Biochemist: The target is a thioredoxin-related protein from Euryarchaeota, or possibly one domain of it: MAQDVLVDISDSDWEPMVERNEKPVFVMFYSPSCTHCIRIMPSIEELARDFGTEIAFVKLNLIRFDYIGERYGVMATPTFIYFCGGKPVQTRVGAVFPAMLRKMVEDMVIHGEECRLASSDWKYKITGYG

The starting minibinder is: DRFARAYRDSYRRALSALRRGIDRPYTEYTDEGRYVIRRLGDNTFRVDYYEDGDVYVAEFYFEDDPSLVVADARRRRN

All structures and binding outcomes here are computed predictions, not measurements.

Take binder swaps Y7H and V55T. Y7, in the first helix, lies against target G73, V74, M75, T79, T91 and V93, hydrogen-bonding to T79 and the M75 backbone. V55 grazes target K125 and T127. Would the variant hold on more firmly?

Structural biologist: No, less firmly, by prediction. The binder shifts, T55 has no stable contact, and H7 bonds to the target's Y72 and G73 backbone instead. Histidine probably lacks tyrosine's reach.

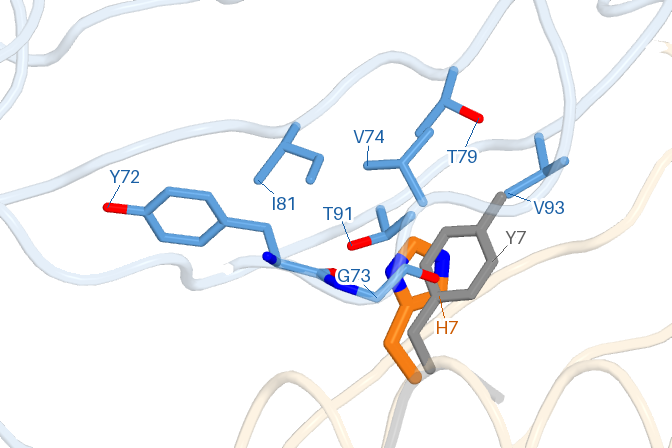
Y7H near target Y72, G73 and T79, with the old side chain gray, the new orange and the target blue. In every panel, a dashed line is a polar contact in that particular model; some don't hold up in repeat predictions, and the text doesn't count them.

Biochemist: Suppose Y50L, P66D and V70Y are present. Of these binder positions, only loop residue V70 meets the target, brushing M75. Is this a poorer binder?

Structural biologist: Yes, a poorer one in the model, so we keep the start. It docks differently, with Y70 against target R92, V96 and M100. No single swap can be blamed.

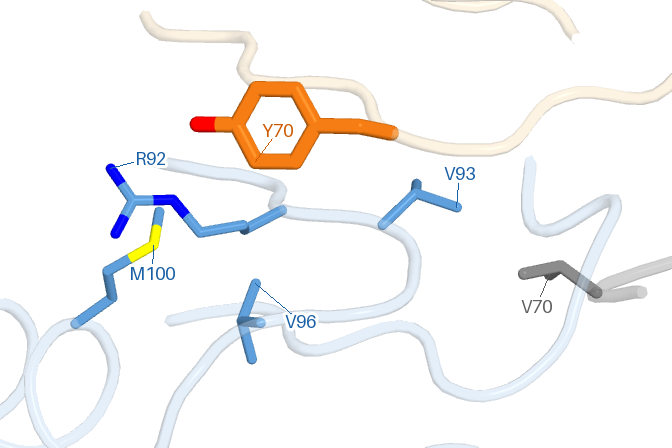
V70Y near target R92, V96 and M100, with the old binder laid onto the new pose.

Biochemist: What about V70Y with R2K and A58F? Binder R2 skims target Y129, and A58, in the fourth strand, rests on target T91. Does binding weaken or strengthen?

Structural biologist: Predicted binding strengthens, making this the working design. The pose shifts, and neither K2 nor Y70 makes lasting contact. F58 may cover target T91 better than alanine, but its contribution isn't isolated.

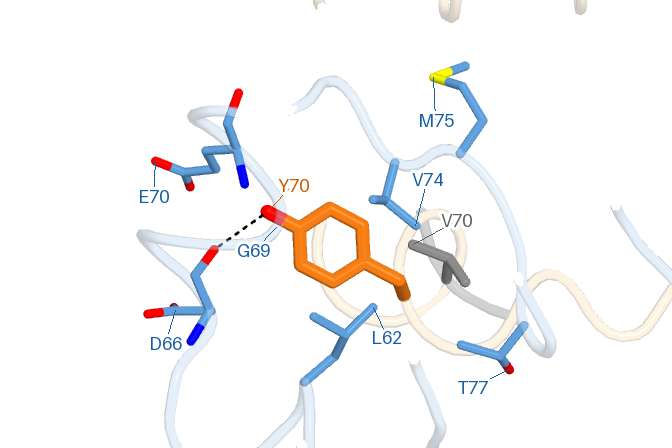
V70Y with target L62, V74, M75 and T77.

Biochemist: In the binder's loop, V69 brushes target T77 and A71 has no steady partner. Would V69S with A71Y grip more firmly?

Structural biologist: Yes, more firmly in the model, and both swaps join the working design. In a shifted pose, S69 and Y71 form backbone hydrogen bonds with target T77 and M75, respectively. Y71 also bonds to the target's L62 backbone and nestles against L62, V74, A76 and T77. The loop plausibly becomes an extra anchor.

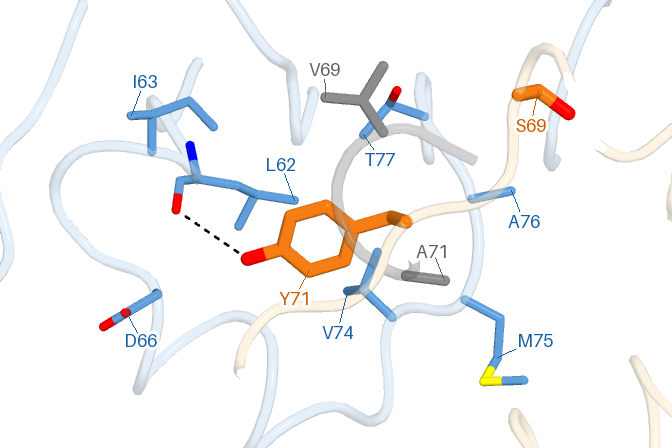
A71Y and V69S near target L62, M75 and T77.

Biochemist: Suppose we add Y11E and Y70L. Binder Y11, in the first helix, leans on target M75, while Y70 grazes M75 and A76. A poorer binder?

Structural biologist: Yes, predicted to be far poorer, with no reliable placement. A charge beside the target's oily methionine may be costly, though Y70L could contribute.

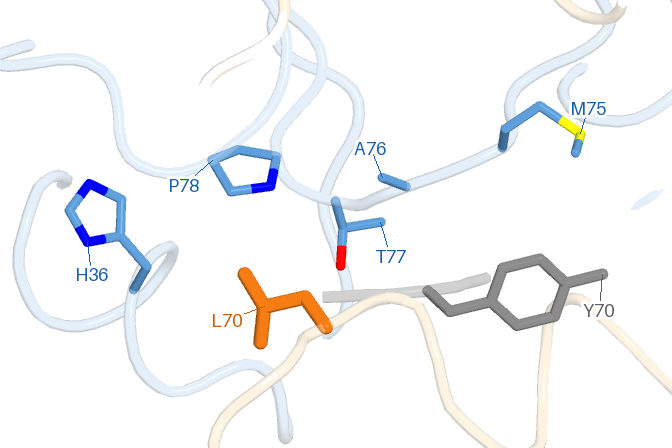
Y70L near target M75 and A76, with the variant laid onto the earlier pose.

Biochemist: Do Y56F, F58M and A73V weaken or strengthen binding? Binder Y56 brushes target P88, F58 sits on target T91, and A73, in the second helix, skims target D66 and E70.

Structural biologist: They weaken it, computationally. F56 and M58 keep the same partners, V73 grazes target L62, V74 and T77, and binder Y71 loses target V74. Valine might crowd the loop.

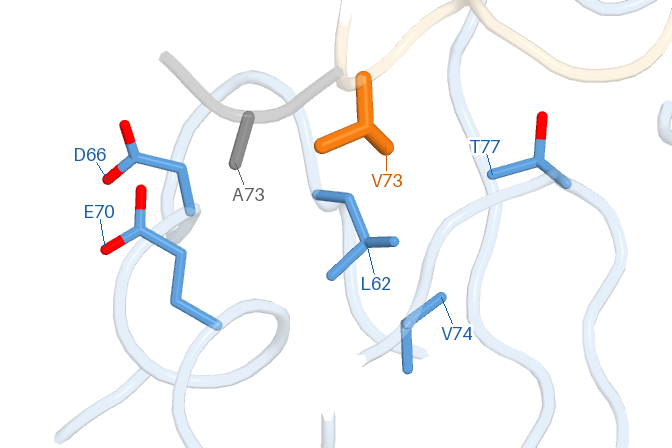
A73V near target L62, V74 and T77.

Biochemist: Would F60L with R74F hold more firmly? Binder F60, in the fourth strand, covers target V93, and R74 just reaches target E70.

Structural biologist: No, the prediction is less firmly. L60 still meets V93, but F74 has no stable partner. The binder shifts and its loop loses the bonds to target T77 and L62, which may explain the decline.

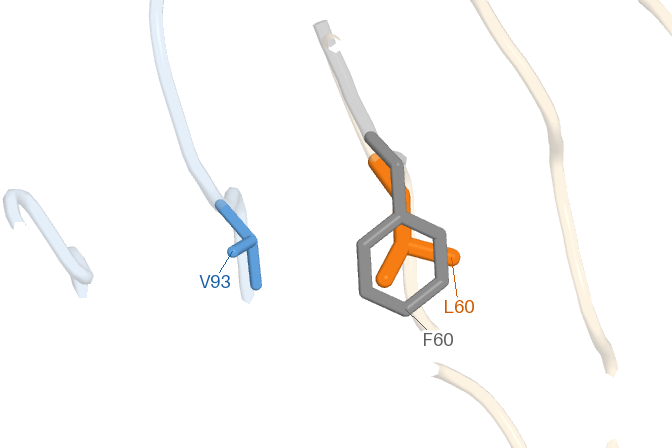
F60L beside target V93.

Biochemist: Consider R8E, Y61H and Y71W. Binder R8 touches target G73 and M75 and bonds to the E70 backbone. Y61 pairs backbones with target V93 and A95, lying against R92, A95, V96 and M100. Y71 occupies the target's L62 patch. Is the variant poorer?

Structural biologist: Yes, much poorer in the model. The pose shifts, E8 loses the E70 bond, H61 loses R92, and W71 retains only M75. Binder S69 also releases target T77. These losses may add up.

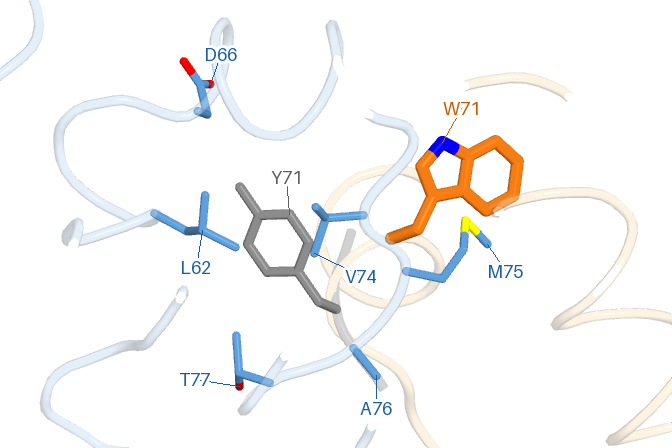
Y71W near target L62, V74 and M75.

Biochemist: Do Y11M and Y61M, replacing the rings against target M75 and V96, weaken or strengthen binding?

Structural biologist: Predicted binding weakens sharply. M11 trades target M75 for A76. M61 keeps its backbone bonds and gains target F97 but loses R92, and binder S69 lets go of target T77. Flexible methionines may seat the binder less well than rings.

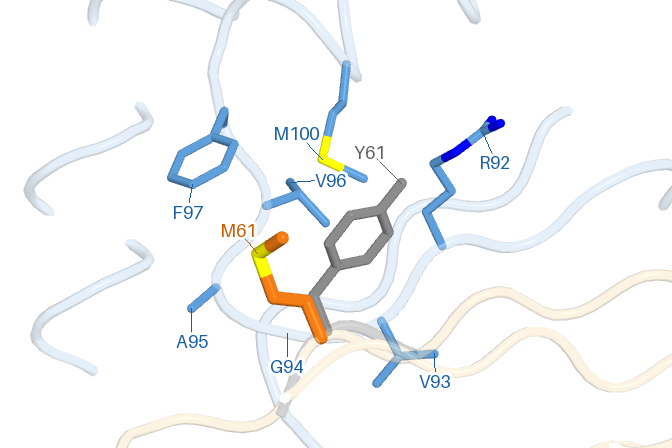
Y61M near target R92, V96 and F97.

Biochemist: Binder D1 brushes target R71, and Y7 bonds to target M75 and T79. Would D1E with Y7E grip more firmly?

Structural biologist: No, far less firmly by prediction, and the pose is uncertain. D1E is conservative, so the likelier cause is burying a charge in tyrosine's largely nonpolar site.

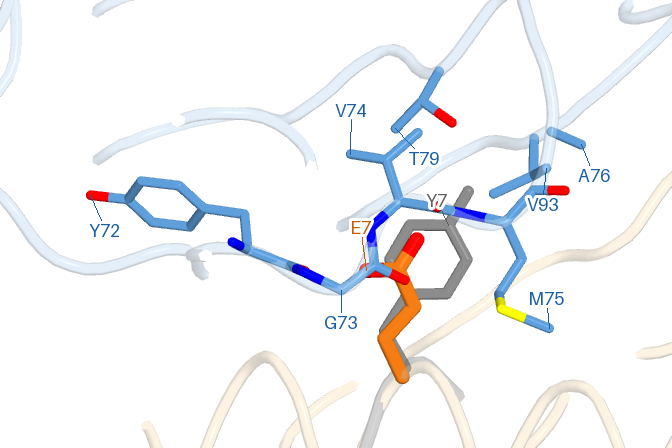
Y7E near target M75, T79 and V93, with the variant laid onto the earlier pose.

Biochemist: Suppose Y56E and Y71L are present. Binder Y56 skims target P88, while Y71 fills the patch around target L62. Is it poorer?

Structural biologist: No, it's predicted to be about as good, and the working design stays. E56 still skims P88, L71 merely brushes target M75, and binder E63 gains target A95. The contacts don't explain this tolerance, but Y71 appears dispensable here.

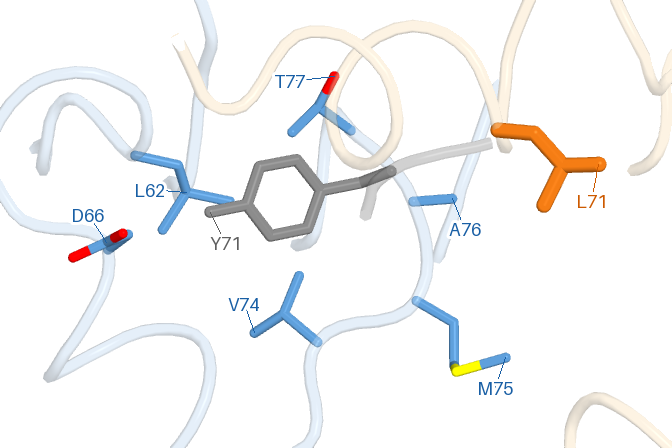
Y71L near target L62, V74 and M75.

Biochemist: Do Y11M, D52A and E59L weaken or strengthen binding? Binder Y11 rests on target M75, and D52 has no steady contact. E59 pairs backbones with target T91 and V93 and forms a salt bridge with R92.

Structural biologist: They weaken it greatly in the model, leaving no trustworthy pose. Leucine cannot form that salt bridge, but Y11M is suspect too.

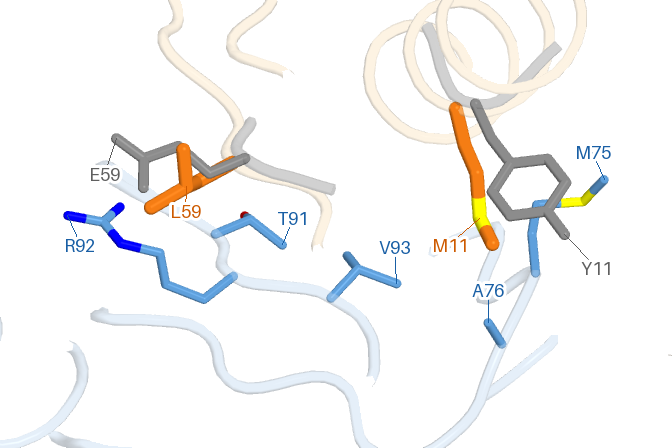
E59L and Y11M near target M75 and R92, with the variant laid onto the earlier pose.

Biochemist: Would Y11F with R77M hold more firmly? Binder Y11 touches target M75, and R77, in the second helix, forms a salt bridge with target E70.

Structural biologist: No, less firmly by prediction. F11 keeps M75 and adds target A76, while M77 moves onto target V74. The binder shifts and its loop loses target T77 and L62. The salt bridge may have steadied that region.

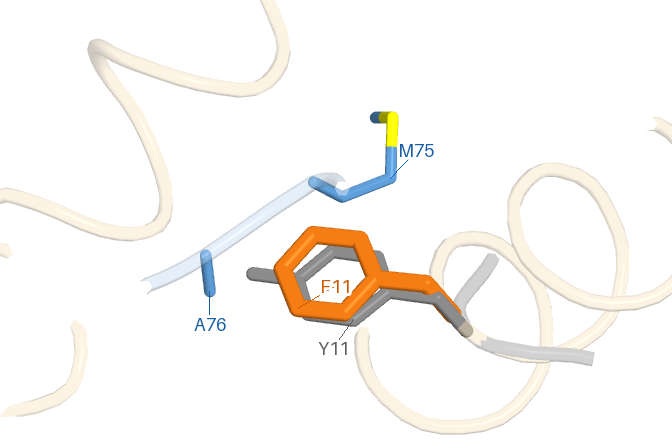
Y11F beside target M75 and A76.

Biochemist: Suppose Y7M and Y71A replace the tyrosines bonded to target T79 and L62. A poorer binder?

Structural biologist: Yes, far poorer in the model. The pose shifts, M7 touches only target G73 and T91, and A71 loses steady contact. Since leucine was tolerated at 71, I suspect the loss of Y7's ring and hydroxyl most.

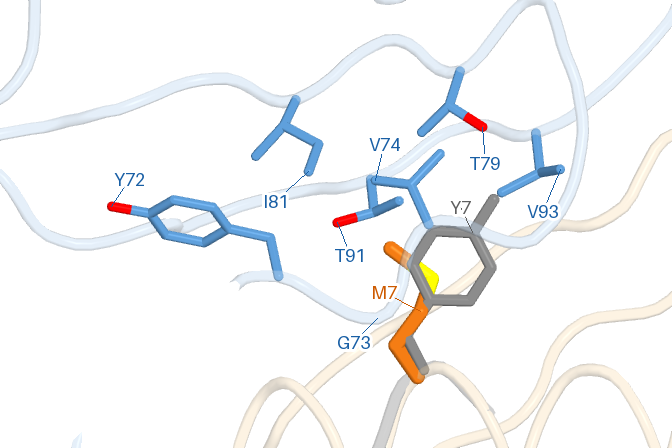
Y7M near target G73, T79 and T91.

Biochemist: Do F3H, Y7D and E63N weaken or strengthen binding? Binder F3 sits against target Y72, I81 and P88, Y7 reaches target T79, and E63 grazes target H36 and A95.

Structural biologist: Predicted binding weakens drastically, with no dependable pose. Polar replacements for the first helix's two rings probably suit that hydrophobic surface badly.

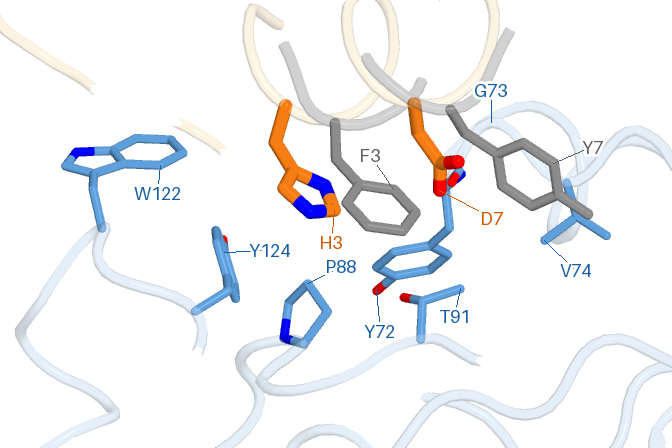
Y7D and F3H near target Y72, V74 and P88, with the variant laid onto the earlier pose.

Biochemist: Would E59A, R74H and R76H grip more firmly? Binder E59 pairs with target R92, while R74 and R76 brush target E70 and I63, respectively.

Structural biologist: No, much less firmly in the model, which cannot place the binder confidently. Again the R92 salt bridge is removed, a plausible cause, though never tested alone.

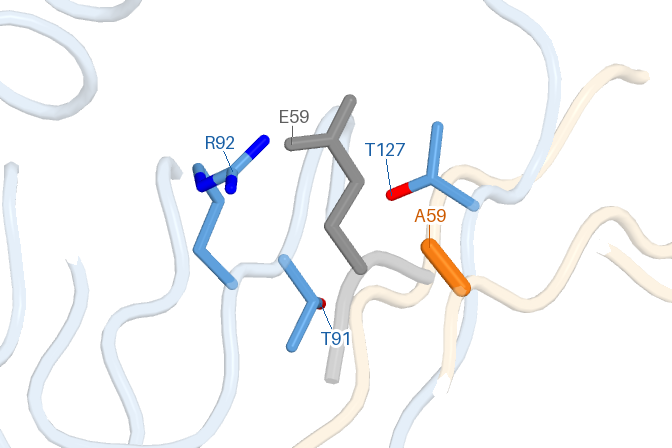
E59A near target T91 and R92, with the variant laid onto the earlier pose.

Biochemist: Suppose R8F and S69L are present. Binder R8 bonds to the target's E70 backbone, and S69 to its T77 backbone. Is this poorer?

Structural biologist: Yes, predicted to be far poorer, without a settled pose. Phenylalanine cannot supply arginine's hydrogen bond, and leucine may crowd the loop.

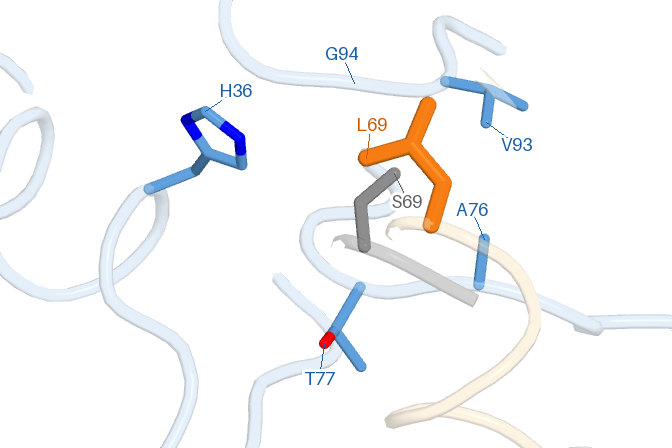
S69L near target H36, A76 and T77, with the variant laid onto the earlier pose.

Biochemist: Which design is best overall?

Structural biologist: The one carrying R2K, A58F, V69S, V70Y and A71Y. It has a confidently modelled interface and is predicted to bind far better than the start: DKFARAYRDSYRRALSALRRGIDRPYTEYTDEGRYVIRRLGDNTFRVDYYEDGDVYVFEFYFEDDPSLSYYDARRRRN

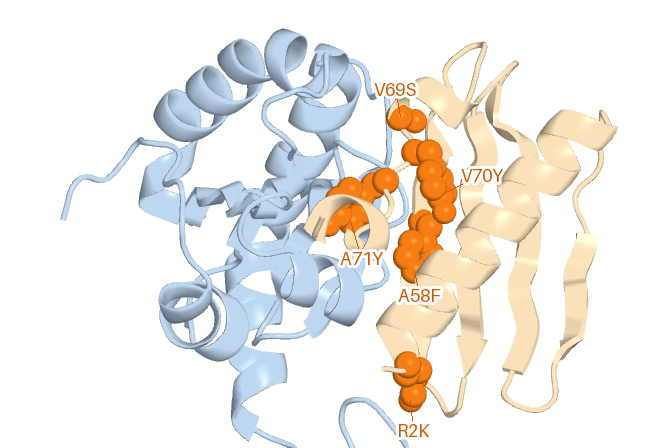
The final complex, with the target pale blue, the binder pale orange and side chains changed from the start as orange spheres.

Biochemist: What does this target want from a binder?

Structural biologist: The predictions favor an aromatic helix face: F3 against target Y72, I81 and P88, Y7 bonding to target M75 and T79, and Y11 on M75. They favor a strand pairing with the target's backbone from T91 to A95, with rings at binder 58, 60 and 61 and E59 opposite target R92. Binder arginines at 8 and 77 suit target E70, and a small serine at 69 suits target T77. Binder 71 takes tyrosine, though leucine can serve.

They argue against acidic residues at binder 7 or 11, giving up Y7's ring, and removing the salt bridges. Because every variant combines swaps, each preference remains an inference.